Fitting a minibinder to the thioesterase THEM4

The surface this binder covers on THEM4, an acyl-coenzyme A thioesterase from Actinomycetota, combines the edge of a beta strand, a glycine-rich stretch of helix and the neighboring loops. The 65-residue minibinder pairs its third strand with that edge and lays its helix over the rest. All structures and binding outcomes here come from computation, and none has been measured.

Target sequence: MNIIQPMDKESLHAARKLRRSFHALARKVLNHNISLQKLDEITERLETIQNEIPDAELPKWWQPETGSGELRSSTYRNRSLYQGPYHLFSPDLDWKEHSGPNGEEGFKFHVTLSDLYEGPPLAVHGGYIAGLFDELLGAVQSLSKTGTGYTAKLEIKYRSLTPIDEELIFAGWILESSGRRITVRGQCSHGEKICSEATALFLKPNGK

Starting binder: RKETRTFRAGNATATVTREFDGDDVIVTVSFERDPDADDGDDGNDNFNAAMMAALSFAIYWYFKR

Here is the predicted structure of the unmutated complex.
Amino acid sequence: MNIIQPMDKESLHAARKLRRSFHALARKVLNHNISLQKLDEITERLETIQNEIPDAELPKWWQPETGSGELRSSTYRNRSLYQGPYHLFSPDLDWKEHSGPNGEEGFKFHVTLSDLYEGPPLAVHGGYIAGLFDELLGAVQSLSKTGTGYTAKLEIKYRSLTPIDEELIFAGWILESSGRRITVRGQCSHGEKICSEATALFLKPNGK
Amino acid sequence: RKETRTFRAGNATATVTREFDGDDVIVTVSFERDPDADDGDDGNDNFNAAMMAALSFAIYWYFKR
């Protein structure tokens, strides 16, 4: 029995291609005048397509059937609202390793967000920015050699609007890790301008 | 010129701060759970509720005159 979507290169490429087509449809509905008749026709065609997909559901990333370690982590990432190729609402994130200002361990990603993610006029919705920071800083805290924790605090400073349809860089790094605490820092930039900054505190479980 | 509003749900707290730097508006949103509290069944739901309230208010404050 399959417990995850296919993760080979060909399958992930196909999933990203499908997501791109879905975004194009979503933007058509968002930005164009569509008759009631056309809305009904699109709905019927989508229902036909969904009925061709078997009803058997895969287990969730967090259920015991998915296991632990890298399989569990990759299942989470591949289905994430903020990056997963199998999540049709997610953007495409171009991840790279990153070093903080003083050589700290970290990650970054490049992303261009369309008006599907618009909040203020011509700007990325602040809530979606928060979600992208949560995704980034969660990945960054996993670089800690002392284990990982759950988000106890997330602070985001919105300094300026973050433009849609422009290349953005989200970069994050470990500030410190001691005891139960992992503190991480993040920045979202457009060119040389820092649009927003984040700090997260993760607390490891009190193990016995 | 620094204004703060707090939203609470159970042991989760969200704080929105608005400040001005000349003509620029800077909004800070902070989400925090009490690490020593036990919310029982609804800890994650309270964290999410406080976060959504604070994010909604932050958007409002960014554009308020």

Each candidate is compared with its parent, the best design so far. Residues numbered up to 65 below belong to the binder, and higher numbers belong to the target.

Binder F31 pairs with and rests against target L154, while L55 touches G127 and A130. Is F31T/L55N a stronger binder than the starting design?

Prediction: Yes, far stronger, and it becomes the parent. T31 keeps the backbone pairing, N55 hydrogen bonds to target Y158, and binder F47 gains contact with T151 and K153. Giving the tyrosine a polar partner plausibly helps, though the two replacements cannot be separated.

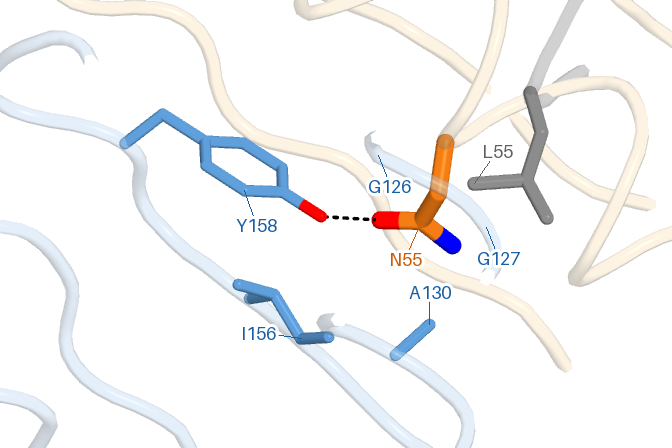
L55N, with the old side chain gray, the new one orange, and target residues including A130 and Y158 blue. Here and below, any dashes link polar atoms that lie close in one sampled model; some don't hold up in repeat predictions, and the text doesn't count them.

R33 lies against target Y150, and I59 against P120, G126 and Y158. Would swapping the parent for R33H/I59E improve binding?

Prediction: No, it's a lateral change, and the parent stays. H33 keeps the hydrogen bonds to the target backbone but leaves Y150, and E59 trades Y158 for H125. A new salt bridge from binder D36 to target R180 may offset the losses.

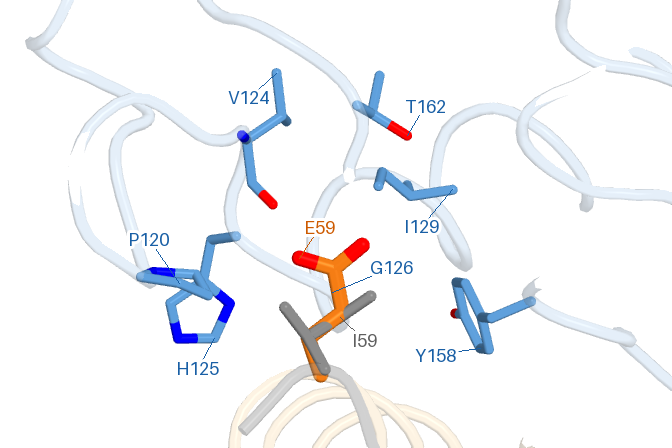
I59E beside target P120, H125, G126 and Y158.

On the binder helix, M51 nestles against target A130 and L154. Does M51R retain, exceed or fall short of the parent's binding?

Prediction: It falls far short. Arginine only grazes this patch, and binder M52 and N55 lose packing too. A charged group probably suits this nonpolar spot poorly.

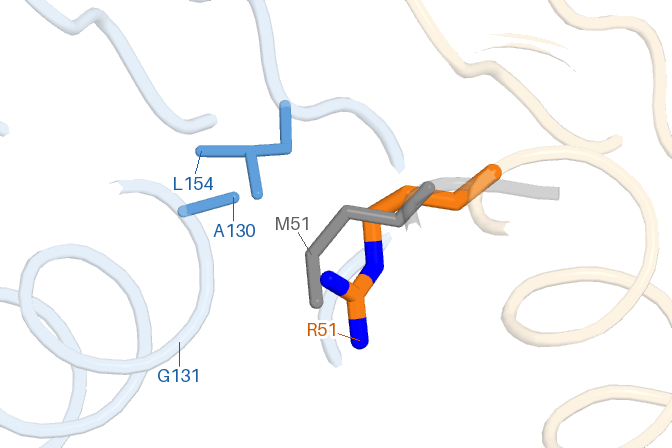
M51R near target A130, G131 and L154.

N55 hydrogen bonds to target Y158, while Y62 lines R159, S160 and L161 and bonds to the R159 backbone. Does N55H/Y62L bind better or worse than the parent?

Prediction: Worse; binding drops. Histidine keeps the Y158 bond and touches more residues, but leucine lets go of R159. Either that loss or the added bulk at 55 could be responsible.

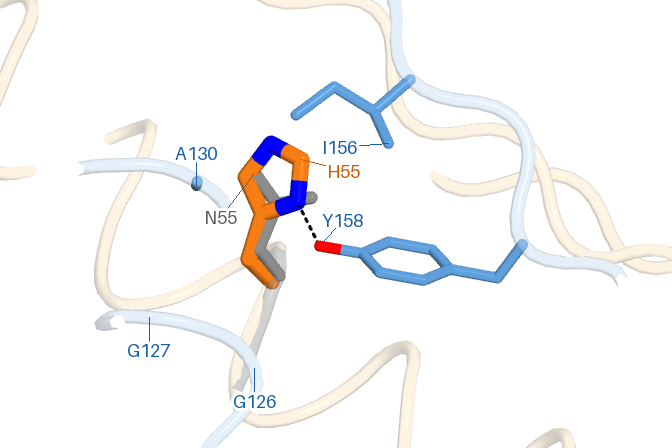
N55H among target G126, A130, I156 and Y158.

N55 also sits against target A130. Is N55G, which removes the side chain, a stronger binder than the parent?

Prediction: No, far weaker. The Y158 hydrogen bond disappears, and glycine hardly reaches the target. This single replacement suggests that the asparagine side chain matters, although glycine may also destabilize the binder helix.

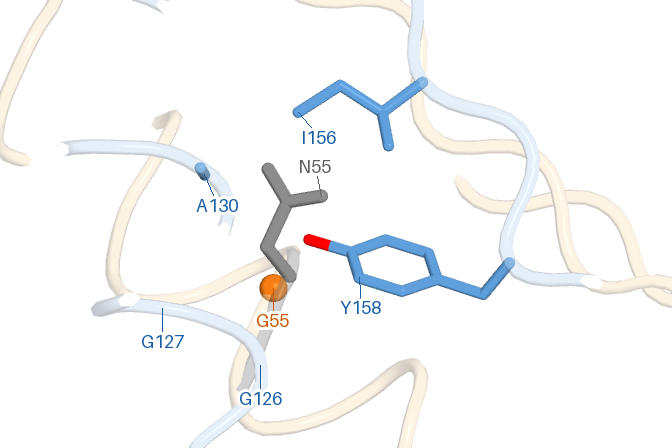
N55G facing target G126, G127 and Y158.

M52 rests on target G127. Would moving to M52F improve on the parent?

Prediction: Yes, an improvement, and it is carried forward. Phenylalanine keeps G127 and adds H125. Glycine leaves the target backbone exposed, and a flat ring probably covers it better than a flexible chain does.

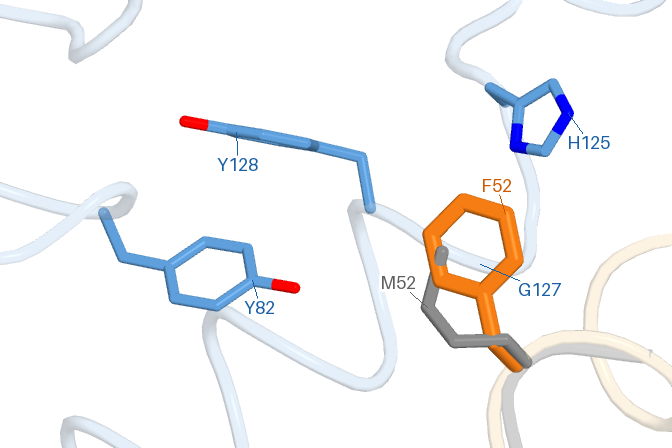
M52F with target Y82, H125, G127 and Y128.

E32 forms a salt bridge with target K153, and F47 covers T151, K153 and L154. Does E32I/F47M match, exceed or fall short of the new parent?

Prediction: It falls short. Both new side chains touch K153, but the salt bridge is gone and M47 misses T151 and L154. Losing the charge pair, the broad ring or both could explain the drop.

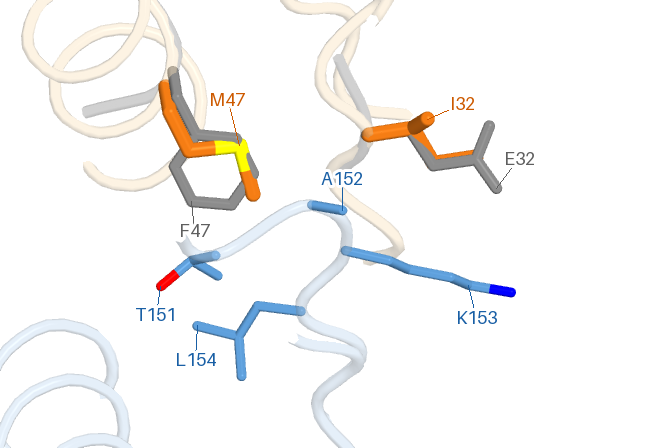
F47M and E32I along target T151, K153 and L154.

N55 bonds to target Y158, and F63 contacts the loop residues P120, P121 and L161. Should we expect better or worse binding from N55L/F63L?

Prediction: Much worse. L55 still meets Y158 but cannot hydrogen bond to it, and L63 keeps only P120. Binder M51 and F52 also lose contacts, suggesting that the helix sits less snugly.

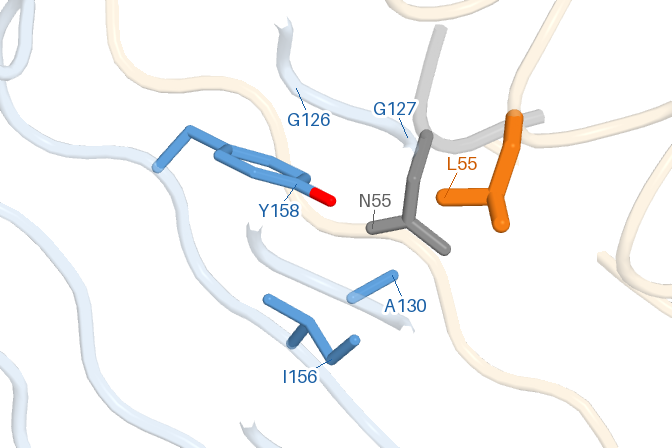
N55L next to target A130 and Y158.

I59 fits among target P120, G126, I129 and Y158. Is I59K a stronger binder than the parent?

Prediction: No, much weaker. Lysine holds on to P120 alone. It probably fits this largely nonpolar recess badly, though simply having a charge cannot be the whole reason, since glutamate was tolerated alongside R33H.

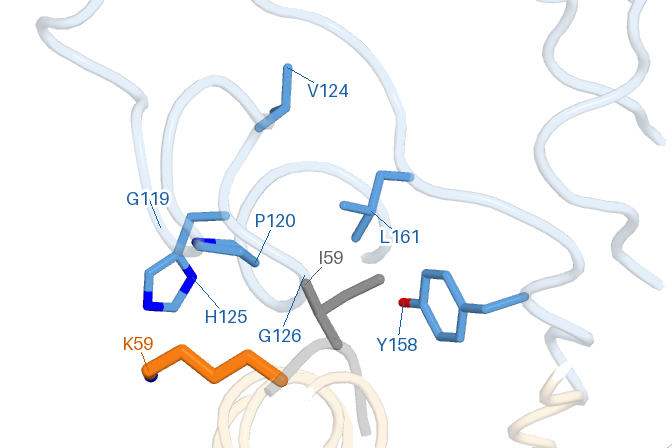
I59K near target P120, G126 and Y158.

V27 pairs with the backbone of target Y158, and A58 touches the same residue. Would swapping in V27L/A58Y improve the binder?

Prediction: No, a large setback. L27 adds packing against Y158, and Y58 reaches P120, G126, I129, Y158 and L161. However, binder I59 loses G126 and Y158, and Y62 loses its hydrogen bond. The new ring seems to crowd out its neighbors.

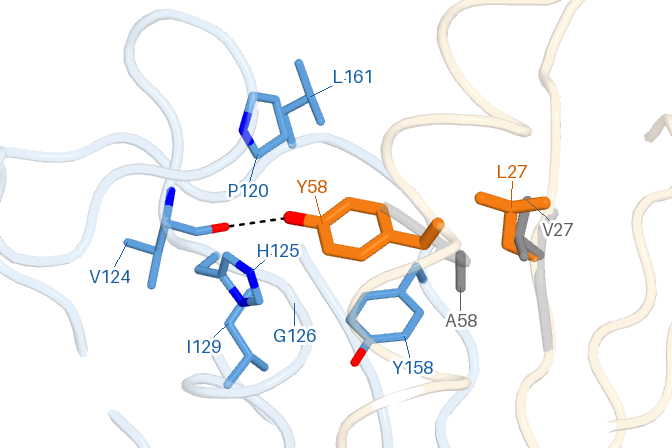
A58Y and V27L with target P120, I129, Y158 and L161.

S56 hydrogen bonds to the backbone of target G127, and I59 reaches into the recess beside I129. Does S56E/I59V retain, exceed or fall short of the parent's binding?

Prediction: It falls short. E56 bonds to H125 instead, and the shorter V59 loses I129 while keeping its other partners. Either change might account for the cost.

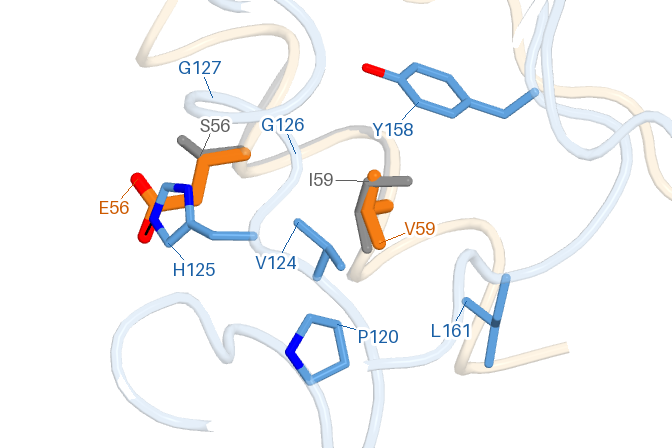
I59V and S56E beside target P120, H125 and G127.

F52 covers target H125 and G127, while Y60 touches G119 and P120 and bonds to the G119 backbone. Does F52R/Y60F bind better or worse than the parent?

Prediction: Worse; binding drops sharply. Arginine merely brushes Y82 and G127, and F60 stays in contact but lacks the hydroxyl for the hydrogen bond. Both losses may contribute.

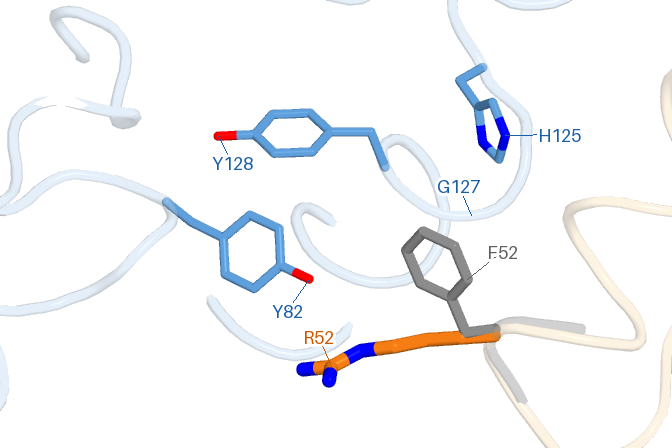
F52R near target Y82, H125 and G127.

N55 meets target A130 and Y158, and F63 spans P120, P121 and L161. Is N55H/F63Y a stronger binder than the parent?

Prediction: No, far weaker. H55 keeps the Y158 bond but loses A130, Y63 touches only P120, and binder M51 and F52 shed contacts. The hydrogen bond apparently cannot make up for poorer packing along the helix.

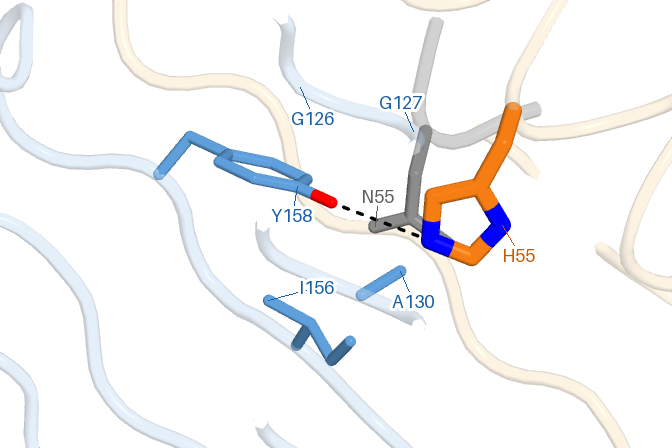
N55H facing target A130, I156 and Y158.

T31 pairs with the backbone of target L154, and I59 contacts P120, G126, I129 and Y158. Would trading the parent for T31A/I59V be an improvement?

Prediction: No, a major setback. The binder cannot be placed reliably on the target, so there are no trustworthy contacts to explain the result.

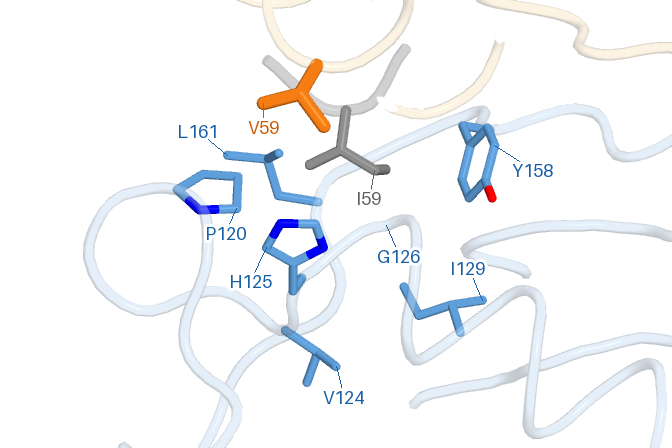
I59V with target P120, G126, I129 and Y158.

D45 has no consistent target partner, while Y62 lines the loop from R159 to L161 and bonds to its backbone. Does D45A/Y62M match, exceed or fall short of the parent?

Prediction: It exceeds it and becomes the parent. M62 gives up the hydrogen bond and settles against Y158, R159 and S160. A45 still makes no lasting contact. Methionine may fit the loop better, or alanine may stabilize the binder helix; the contacts do not settle which.

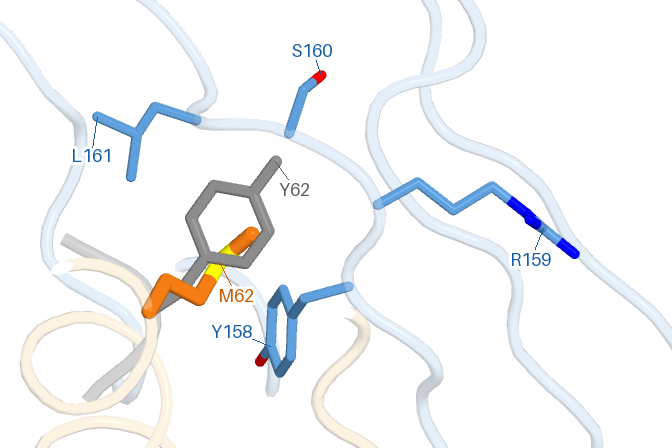
Y62M along target Y158, R159, S160 and L161.

N55 bonds to target Y158, and I59 now touches P120, G126 and Y158. Is N55F/I59F a better or worse binder than the parent?

Prediction: Far worse. F55 spreads over the target helix without the hydrogen bond, F59 keeps only P120, and binder M51 and F52 lose contacts. The rings may be bulky enough to prop the helices apart.

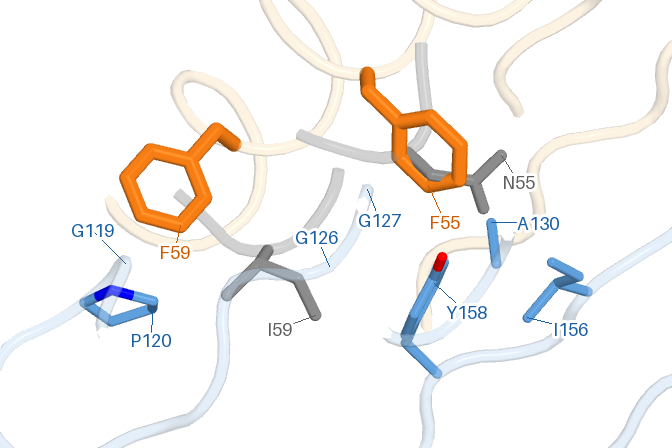
N55F and I59F among target P120, G126, A130 and Y158.

V27 meets target Y158 through backbone pairing alone, while I59 lies against Y158, P120 and G126. Is V27M/I59V a stronger binder than the parent?

Prediction: Yes, stronger, and both replacements are kept. M27 adds packing against Y158, and V59 preserves the isoleucine's partners. Since I59V also appeared in candidates that fared worse, its value may depend on what accompanies it.

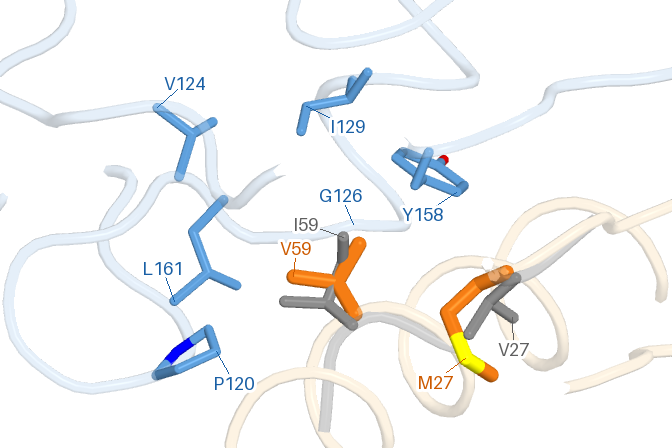
I59V and V27M with target P120, G126 and Y158.

M27 leans on target Y158, and F63 on P120, P121 and L161. Would switching to M27V/F63L improve binding?

Prediction: No, it's a lateral change, and the parent stays. V27 keeps only its backbone pairing and L63 loses P121, while binder A58 regains Y158. Neither M27 nor F63 appears essential in this setting.

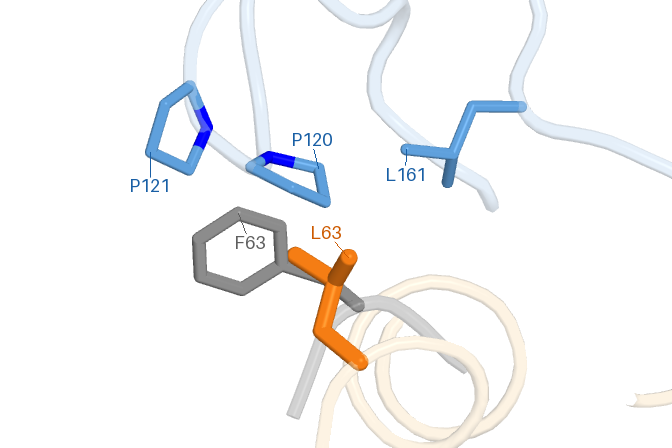
F63L beside target P120, P121 and L161.

The best design overall carries V27M/F31T/D45A/M52F/L55N/I59V/Y62M. It is predicted to bind far better than the start, with a confidently modelled interface.

Final binder: RKETRTFRAGNATATVTREFDGDDVIMTVSTERDPDADDGDDGNANFNAAMFAANSFAVYWMFKR

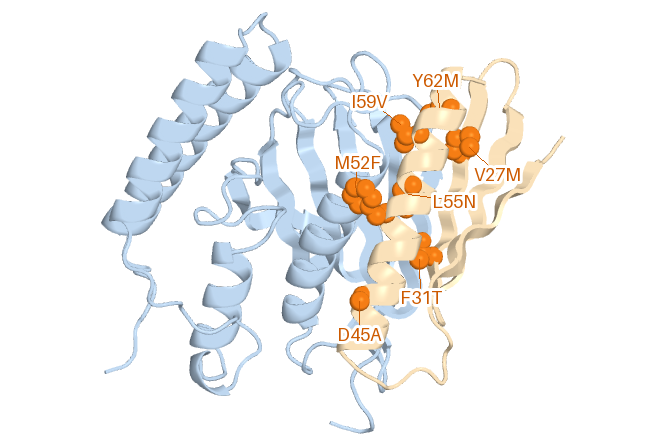
The final complex, with the target pale blue, the binder pale orange and the side chains that differ from the start as orange spheres.

Against THEM4, the predictions favor a strand whose backbone at binder positions 27, 29, 31 and 33 pairs with target Y158, I156, L154 and A152. Around target K153, they prefer the combination of glutamate at 32 and an aromatic ring at 47.

On the binder helix, they favor nonpolar methionine at 51 against A130 and L154, a flat ring at 52 over H125 and G127, and a compact asparagine at 55 bonding to Y158. Isoleucine or valine at 59 suits the recess beside P120, and nonpolar side chains at 62 and 63 cover the loops. They argue against arginine at 51, lysine at 59 and glycine at 55. With less certainty, because the evidence comes from paired replacements, they also discourage arginine at 52, leucine at 55 and bulky rings at 55, 58 or 59, where touching more of the target can cost neighboring residues their own contacts.